Side chain substitutions in a nanobody against a leucine-rich repeat protein

The target is a leucine-rich repeat domain protein from Gammaproteobacteria.

Target sequence: MDTALKLDTLSPLGNLKHLELLHITNLKVADESLAFVEHLRSLKELQVSNQFPTEEYAALKAKCGDVKCTHFAPYIYSGLKCSNCGSGQAMVIGKRKPFVCPDCNPKKLEKYQSQFENMVENAT

Starting nanobody, numbered sequentially along the chain: EVQLVESGGGLVQPGRSLTLSCAASGFKISVRNMGWYRQAPGKQRELVAAIFFTYTYYADSVKGRFTISRDNAKNSIYLQMNSLRPEDTALYYCARGRNYYLDSYPDYWGQGTQVTVSS

Backbone model:
Amino acid sequence: MDTALKLDTLSPLGNLKHLELLHITNLKVADESLAFVEHLRSLKELQVSNQFPTEEYAALKAKCGDVKCTHFAPYIYSGLKCSNCGSGQAMVIGKRKPFVCPDCNPKKLEKYQSQFENMVENAT
Amino acid sequence: EVQLVESGGGLVQPGRSLTLSCAASGFKISVRNMGWYRQAPGKQRELVAAIFFTYTYYADSVKGRFTISRDNAKNSIYLQMNSLRPEDTALYYCARGRNYYLDSYPDYWGQGTQVTVSS
């Protein structure tokens, strides 16, 4: 159950000015912040789990949009199948956000798209 | 059933313009990664342009000349191709992306529409 590395914060990583690839998918972060990422001047790719609040990913999209990251989006497709129609499920980006079927519930995803866009705009 | 039906291909002279259309059925394009691919004879199929949410992507070879767009009410995507060159000659496919990443292999394809740019 608690096999992942747990840290209070990742803020010290902000000093790694030459880091090009960062992968934080097996790490639990207590302060739930990705703010340090904007200081990684050489970063090309970020791989991150869905553990952070949506606004953290949106802020990074606004400030670090050239960094390759799946989570700089309102949702991504999860590979899980929808029990109603057999289509793929979308994972809404953000802590404790739901999975939503794009074929059964497209209006709900459109709402999340608008919310994410507003967060990106507000962070710029 | 998911279907993608392309139209608008044809023979055109270099420097001219052409608009491709793709009508989708069986799903809503507004919440899907949609793209145009092309395959020239003897070459591998390549992604030309894609659209998802507010994001667009264009291959370097077409950037500034091609524009992808969508009309959610008609459940259709389009490819406006300006300043066509002989190297744009290919079979053009509409496709639905499997994942958010634009370079992921699509899960559905149209039949393709031929674009030929020749004097």

All structures are models, and the effect of each change on binding is calculated rather than measured.

The first design makes two substitutions in the nanobody, V31R in CDR1 and R98L in CDR3. It is compared with the reference, meaning the best design so far, which here is the starting sequence. That sequence cannot be placed reliably on the target, so what V31 and R98 touch is unknown. The pair is predicted to impair binding and is dropped. The variant's placement is also uncertain, leaving no contacts to explain the result.

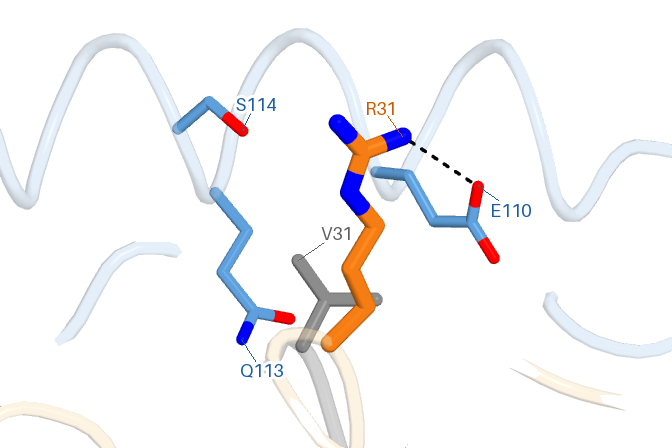
V31R near target E110, Q113 and S114, with the old binder laid onto the new pose, the old side chain gray, the new one orange and target residues blue. In every panel, a dashed line is a polar contact in that particular model; the text goes by what most predictions agree on, which may be fewer bonds.

The second design combines V31L with F53L in CDR2, keeping both positions hydrophobic while enlarging one and shrinking the other. Predicted binding is reduced. No dependable pose emerges, but the result suggests that hydrophobic character alone is insufficient at one or both sites.

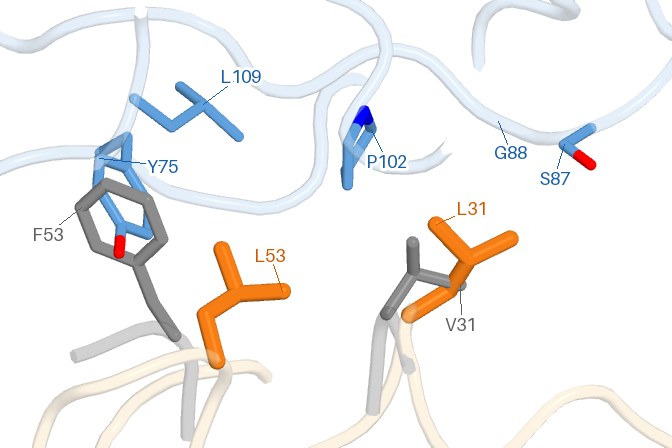
V31L and F53L near target Y75, P102 and L109, with the old binder overlaid on the new pose.

The third design removes two aromatic rings from CDR2 through F53N and Y55M. It is disfavored by the calculation. With the binding geometry unresolved, the loss cannot be assigned to either ring.

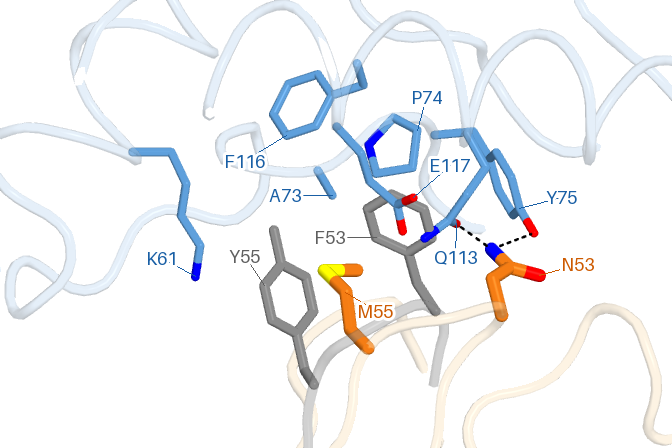
F53N and Y55M with target K61, P74, F116 and E117.

The fourth design carries V31S alone, exchanging a branched hydrocarbon for a small polar group. This is predicted to weaken binding. The model gives no trustworthy contacts, although a loss of nonpolar surface is one possible cause.

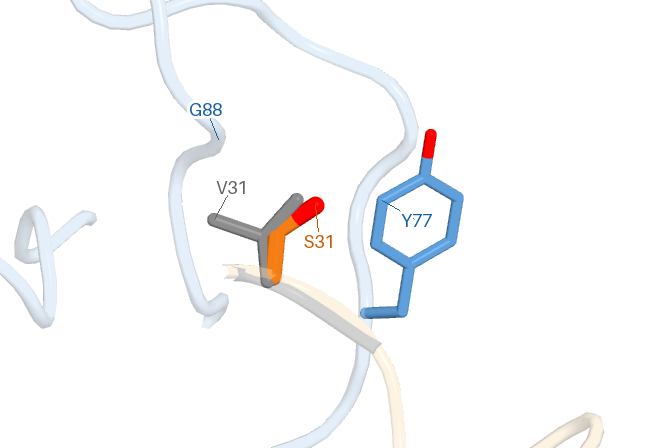
V31S near target Y77 and G88, with the old binder overlaid on the new pose.

In the fifth design, F27H puts a more polar ring into CDR1 and V31M adds a longer, flexible chain. Together they are expected to reduce affinity. The pose remains uncertain, and the two effects cannot be separated.

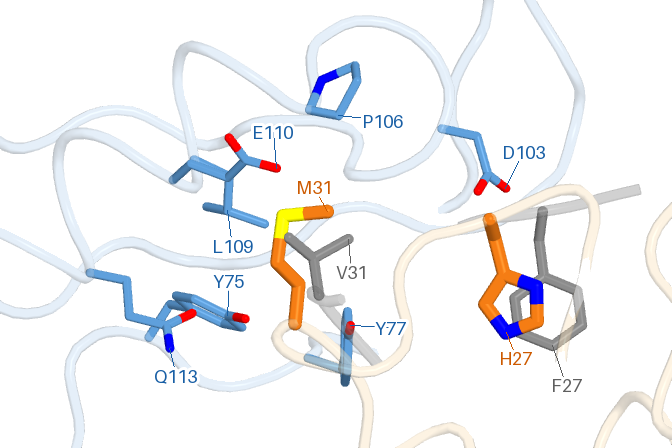
F27H and V31M with target Y75, Y77, P106 and L109.

The sixth design, S30R, replaces a small CDR1 residue with a long, positively charged one. The calculation disfavors it. Either size or charge could be responsible, and there is no reliable complex to distinguish them.

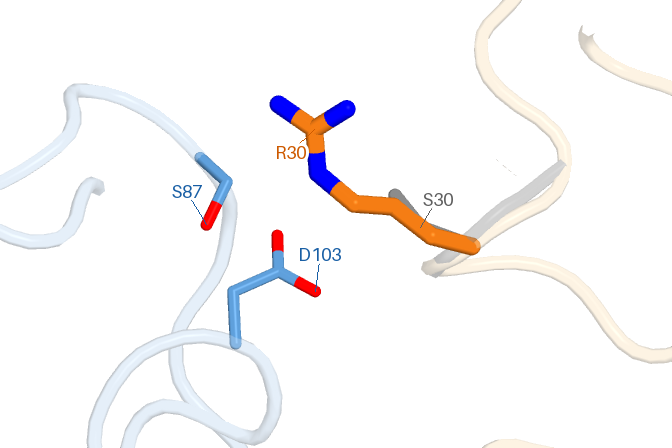
S30R near target S87 and D103, with the old binder overlaid on the new pose.

The seventh design pairs V31T, which keeps the shape of valine but introduces a hydroxyl, with Y101S, which removes a ring from CDR3. Predicted binding is reduced, and the model is too uncertain to show why.

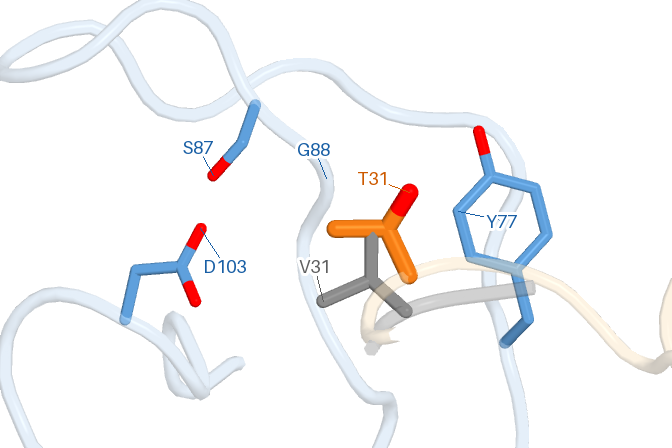
V31T near target Y77, S87 and D103, with the old binder overlaid on the new pose.

The eighth design joins V31M to F52I, an aromatic-to-aliphatic change in CDR2. The combination is predicted to impair binding. It has no well-defined pose, and because V31M again comes with a partner, its own effect is unknown.

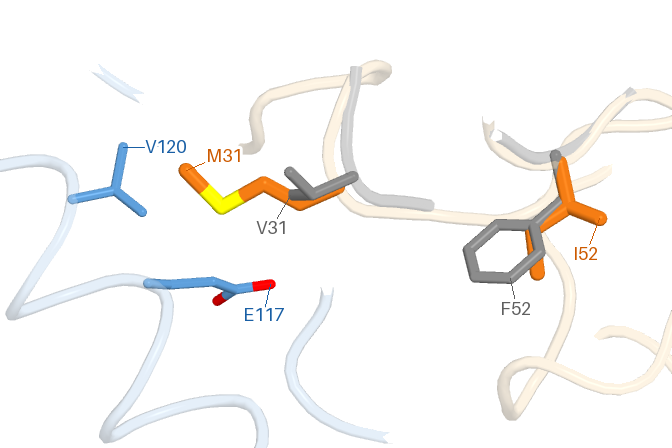
V31M and F52I near target E117 and V120, with the old binder overlaid on the new pose.

The ninth design makes F53L by itself, still in the starting sequence. It is expected to reduce affinity. Contacts cannot be assigned, but all three designs lacking F53 rank lower, which suggests that a large, flat ring is useful here.

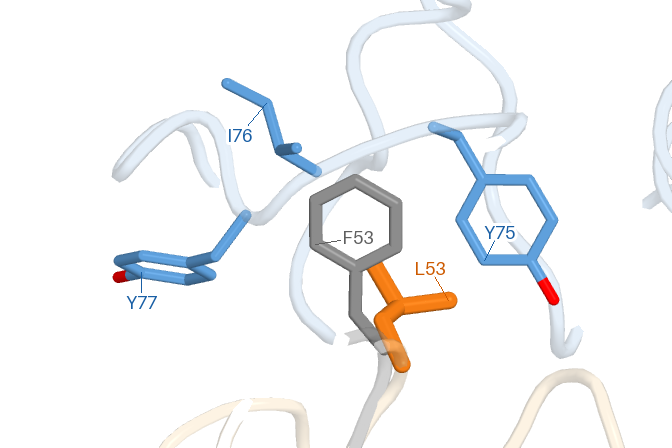
F53L near target Y75, I76 and Y77, with the old binder overlaid on the new pose.

The tenth design, N99M, replaces a short CDR3 amide, whose contacts are unknown, with a longer nonpolar chain. It is predicted to improve binding and becomes the reference. The nanobody now has a pose reliable enough to interpret, yet M99 only grazes target Y77. So little contact does not explain the gain, and an effect on the conformation of CDR3 is one possibility.

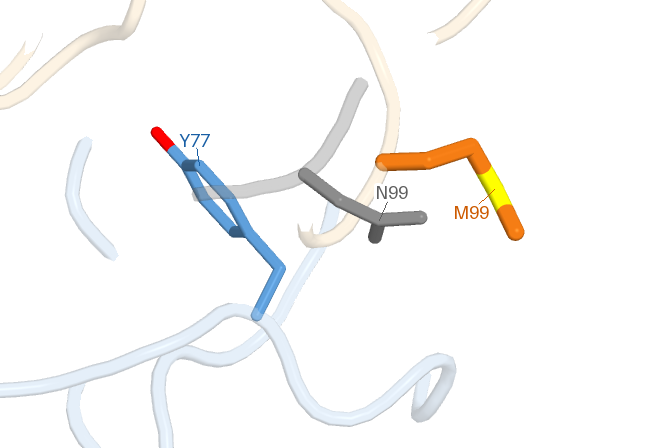
N99M with target Y77.

The eleventh design introduces K28F in CDR1, where the lysine rests against P106 in a target helix. Predicted binding is essentially unchanged, and the reference keeps K28. The phenylalanine lies on the same proline, suggesting that a ring and the hydrocarbon stem of lysine can serve alike. Elsewhere, nanobody R32 gains contact with target P102, while nanobody F53 leaves target F116, nanobody Y55 loses its hydrogen bond to the backbone of target F72, and nanobody R96 loses a salt bridge to target D103. Modelled contacts can thus shift without altering the ranking.

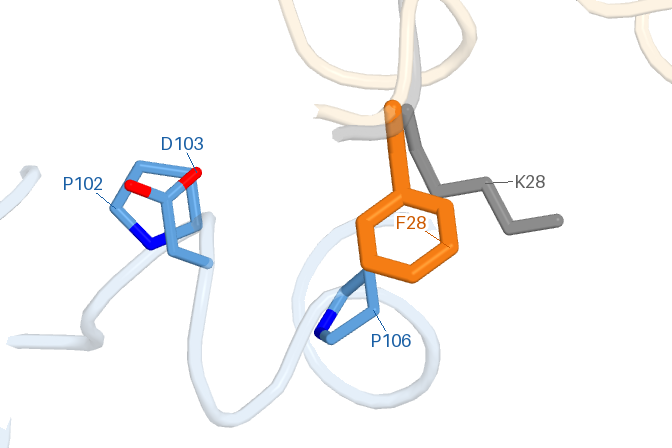
K28F with target P102, D103 and P106.

The twelfth design combines K28T and F52W. In the reference, K28 touches target P106, and F52 lies against Y75 in a target strand. The pair is predicted to strengthen binding, and both substitutions are carried forward. T28 keeps the proline contact, W52 spans target A73 as well as Y75, and nanobody M99 gains contact with target P102. The larger ring of tryptophan plausibly covers more nonpolar surface, although this comparison alone cannot divide the credit.

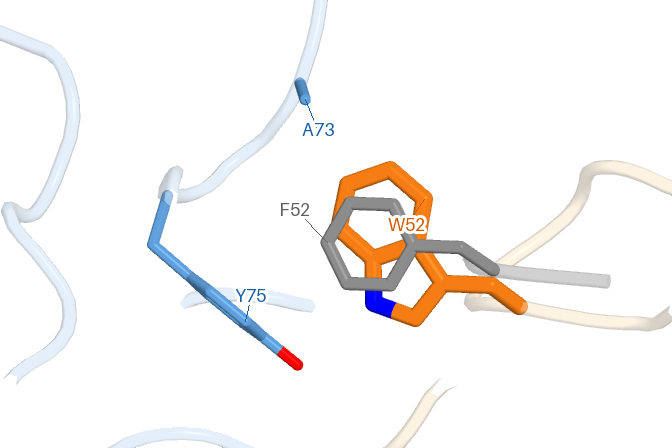
F52W with target A73 and Y75.

The thirteenth design makes S30W. The serine sits against a target helix, where it touches and hydrogen bonds to E110 while its backbone bonds to target Q113. Predicted binding is greatly reduced, and the reference stands. The nanobody can no longer be placed with confidence. Tryptophan probably cannot fit where the small hydroxyl meets the glutamate, an inference consistent with the result for another bulky substitution, S30R.

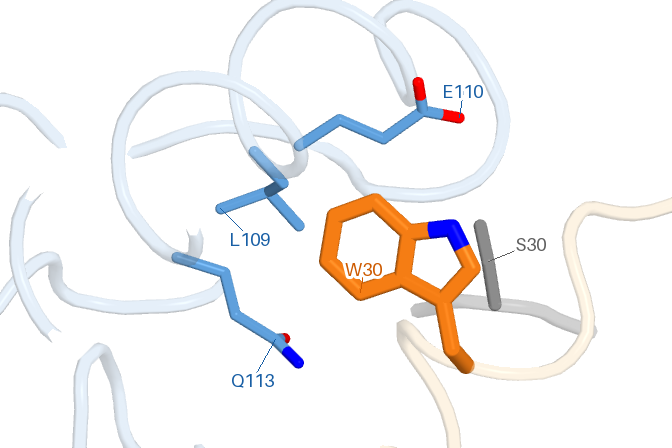
S30W with target L109, E110 and Q113.

The fourteenth design makes CDR3 more polar through M99Q and Y100S. In the reference, M99 contacts target Y77, A90 and P102, and Y100 also leans on target Y77. The design is favored by the calculation and becomes the reference. Q99 only brushes target Y77, while S100 settles against target I76. The reduced packing does not account for the improvement. A smaller residue at 100 may let the loop sit more comfortably, but neither substitution is tested alone.

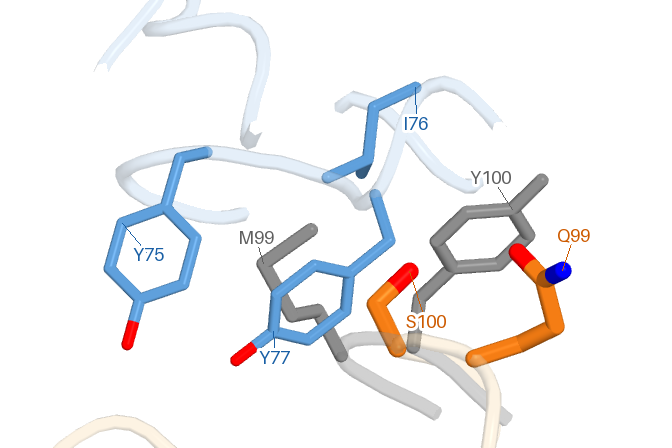
M99Q and Y100S near target Y75, I76 and Y77, with the old binder overlaid on the new pose.

The fifteenth design, W52F, returns phenylalanine to the site where tryptophan covers target A73 and Y75. It is predicted to weaken binding, so W52 stays. Phenylalanine retains target Y75 but no longer reaches A73. This single substitution isolates position 52 and supports the inference that the broader ring contributes to the gain in the twelfth design.

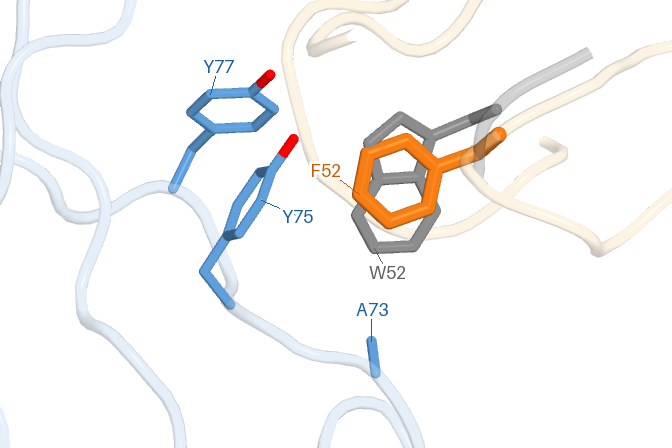
W52F with target A73, Y75 and Y77.

The sixteenth design, Y55F, removes a hydroxyl from CDR2. The tyrosine lies against target K61 and hydrogen bonds both to that lysine and to the backbone of target F72. The substitution is expected to reduce affinity and is not kept. F55 touches target A73 instead, and both hydrogen bonds are gone. The hydroxyl therefore appears to provide an anchor that nonpolar contact does not replace.

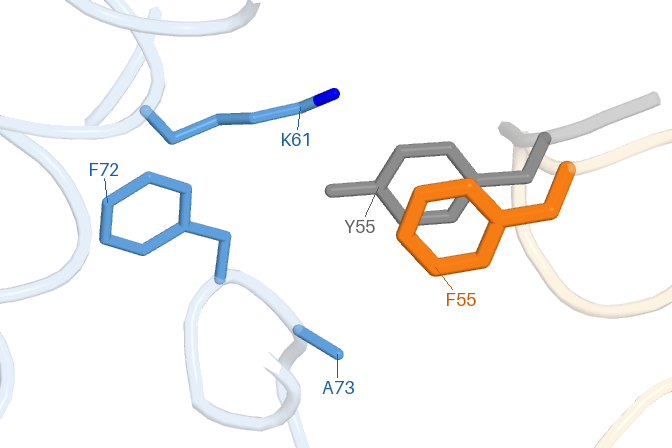
Y55F with target K61, F72 and A73.

The best of the series is the fourteenth design, which differs from the start by K28T, F52W, N99Q and Y100S. Its predicted binding is far better than that of the starting nanobody, and its interface is modelled with moderate confidence.

Its sequence is: EVQLVESGGGLVQPGRSLTLSCAASGFTISVRNMGWYRQAPGKQRELVAAIWFTYTYYADSVKGRFTISRDNAKNSIYLQMNSLRPEDTALYYCARGRQSYLDSYPDYWGQGTQVTVSS

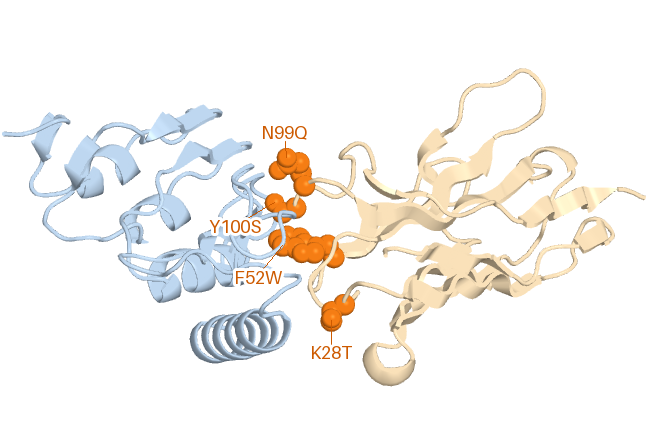
The whole final complex, with the target pale blue, the nanobody pale orange and side chains that differ from the start as orange spheres.

Against this target, the predictions favor compact residues at the center of CDR1. S30 supplies a small hydrogen-bonding group for target E110. V31 fits against target P102, P106 and L109 while its backbone bonds to target Y75 and Y77, a setting that appears to suit a small, branched hydrophobe. Every design replacing it is disfavored, though only V31S is tested alone. Nanobody R32, which is never varied, offers a positive charge to target D103, and position 28 seems to accept quite different side chains against target P106.

In CDR2, the predictions favor aromatic residues: tryptophan at 52 across target A73 and Y75, phenylalanine at 53 against target P74, Q113, F116 and E117, and tyrosine at 55 with its hydroxyl bonded to target K61 and the F72 backbone. In CDR3, they prefer the polar pair Q99 and S100 to methionine and tyrosine, with nanobody Y101 resting on target T70. The changes to avoid, as far as the calculations show, are bulk at position 30, replacement of valine at 31, smaller side chains at 52 or 53, and loss of the hydroxyl at 55.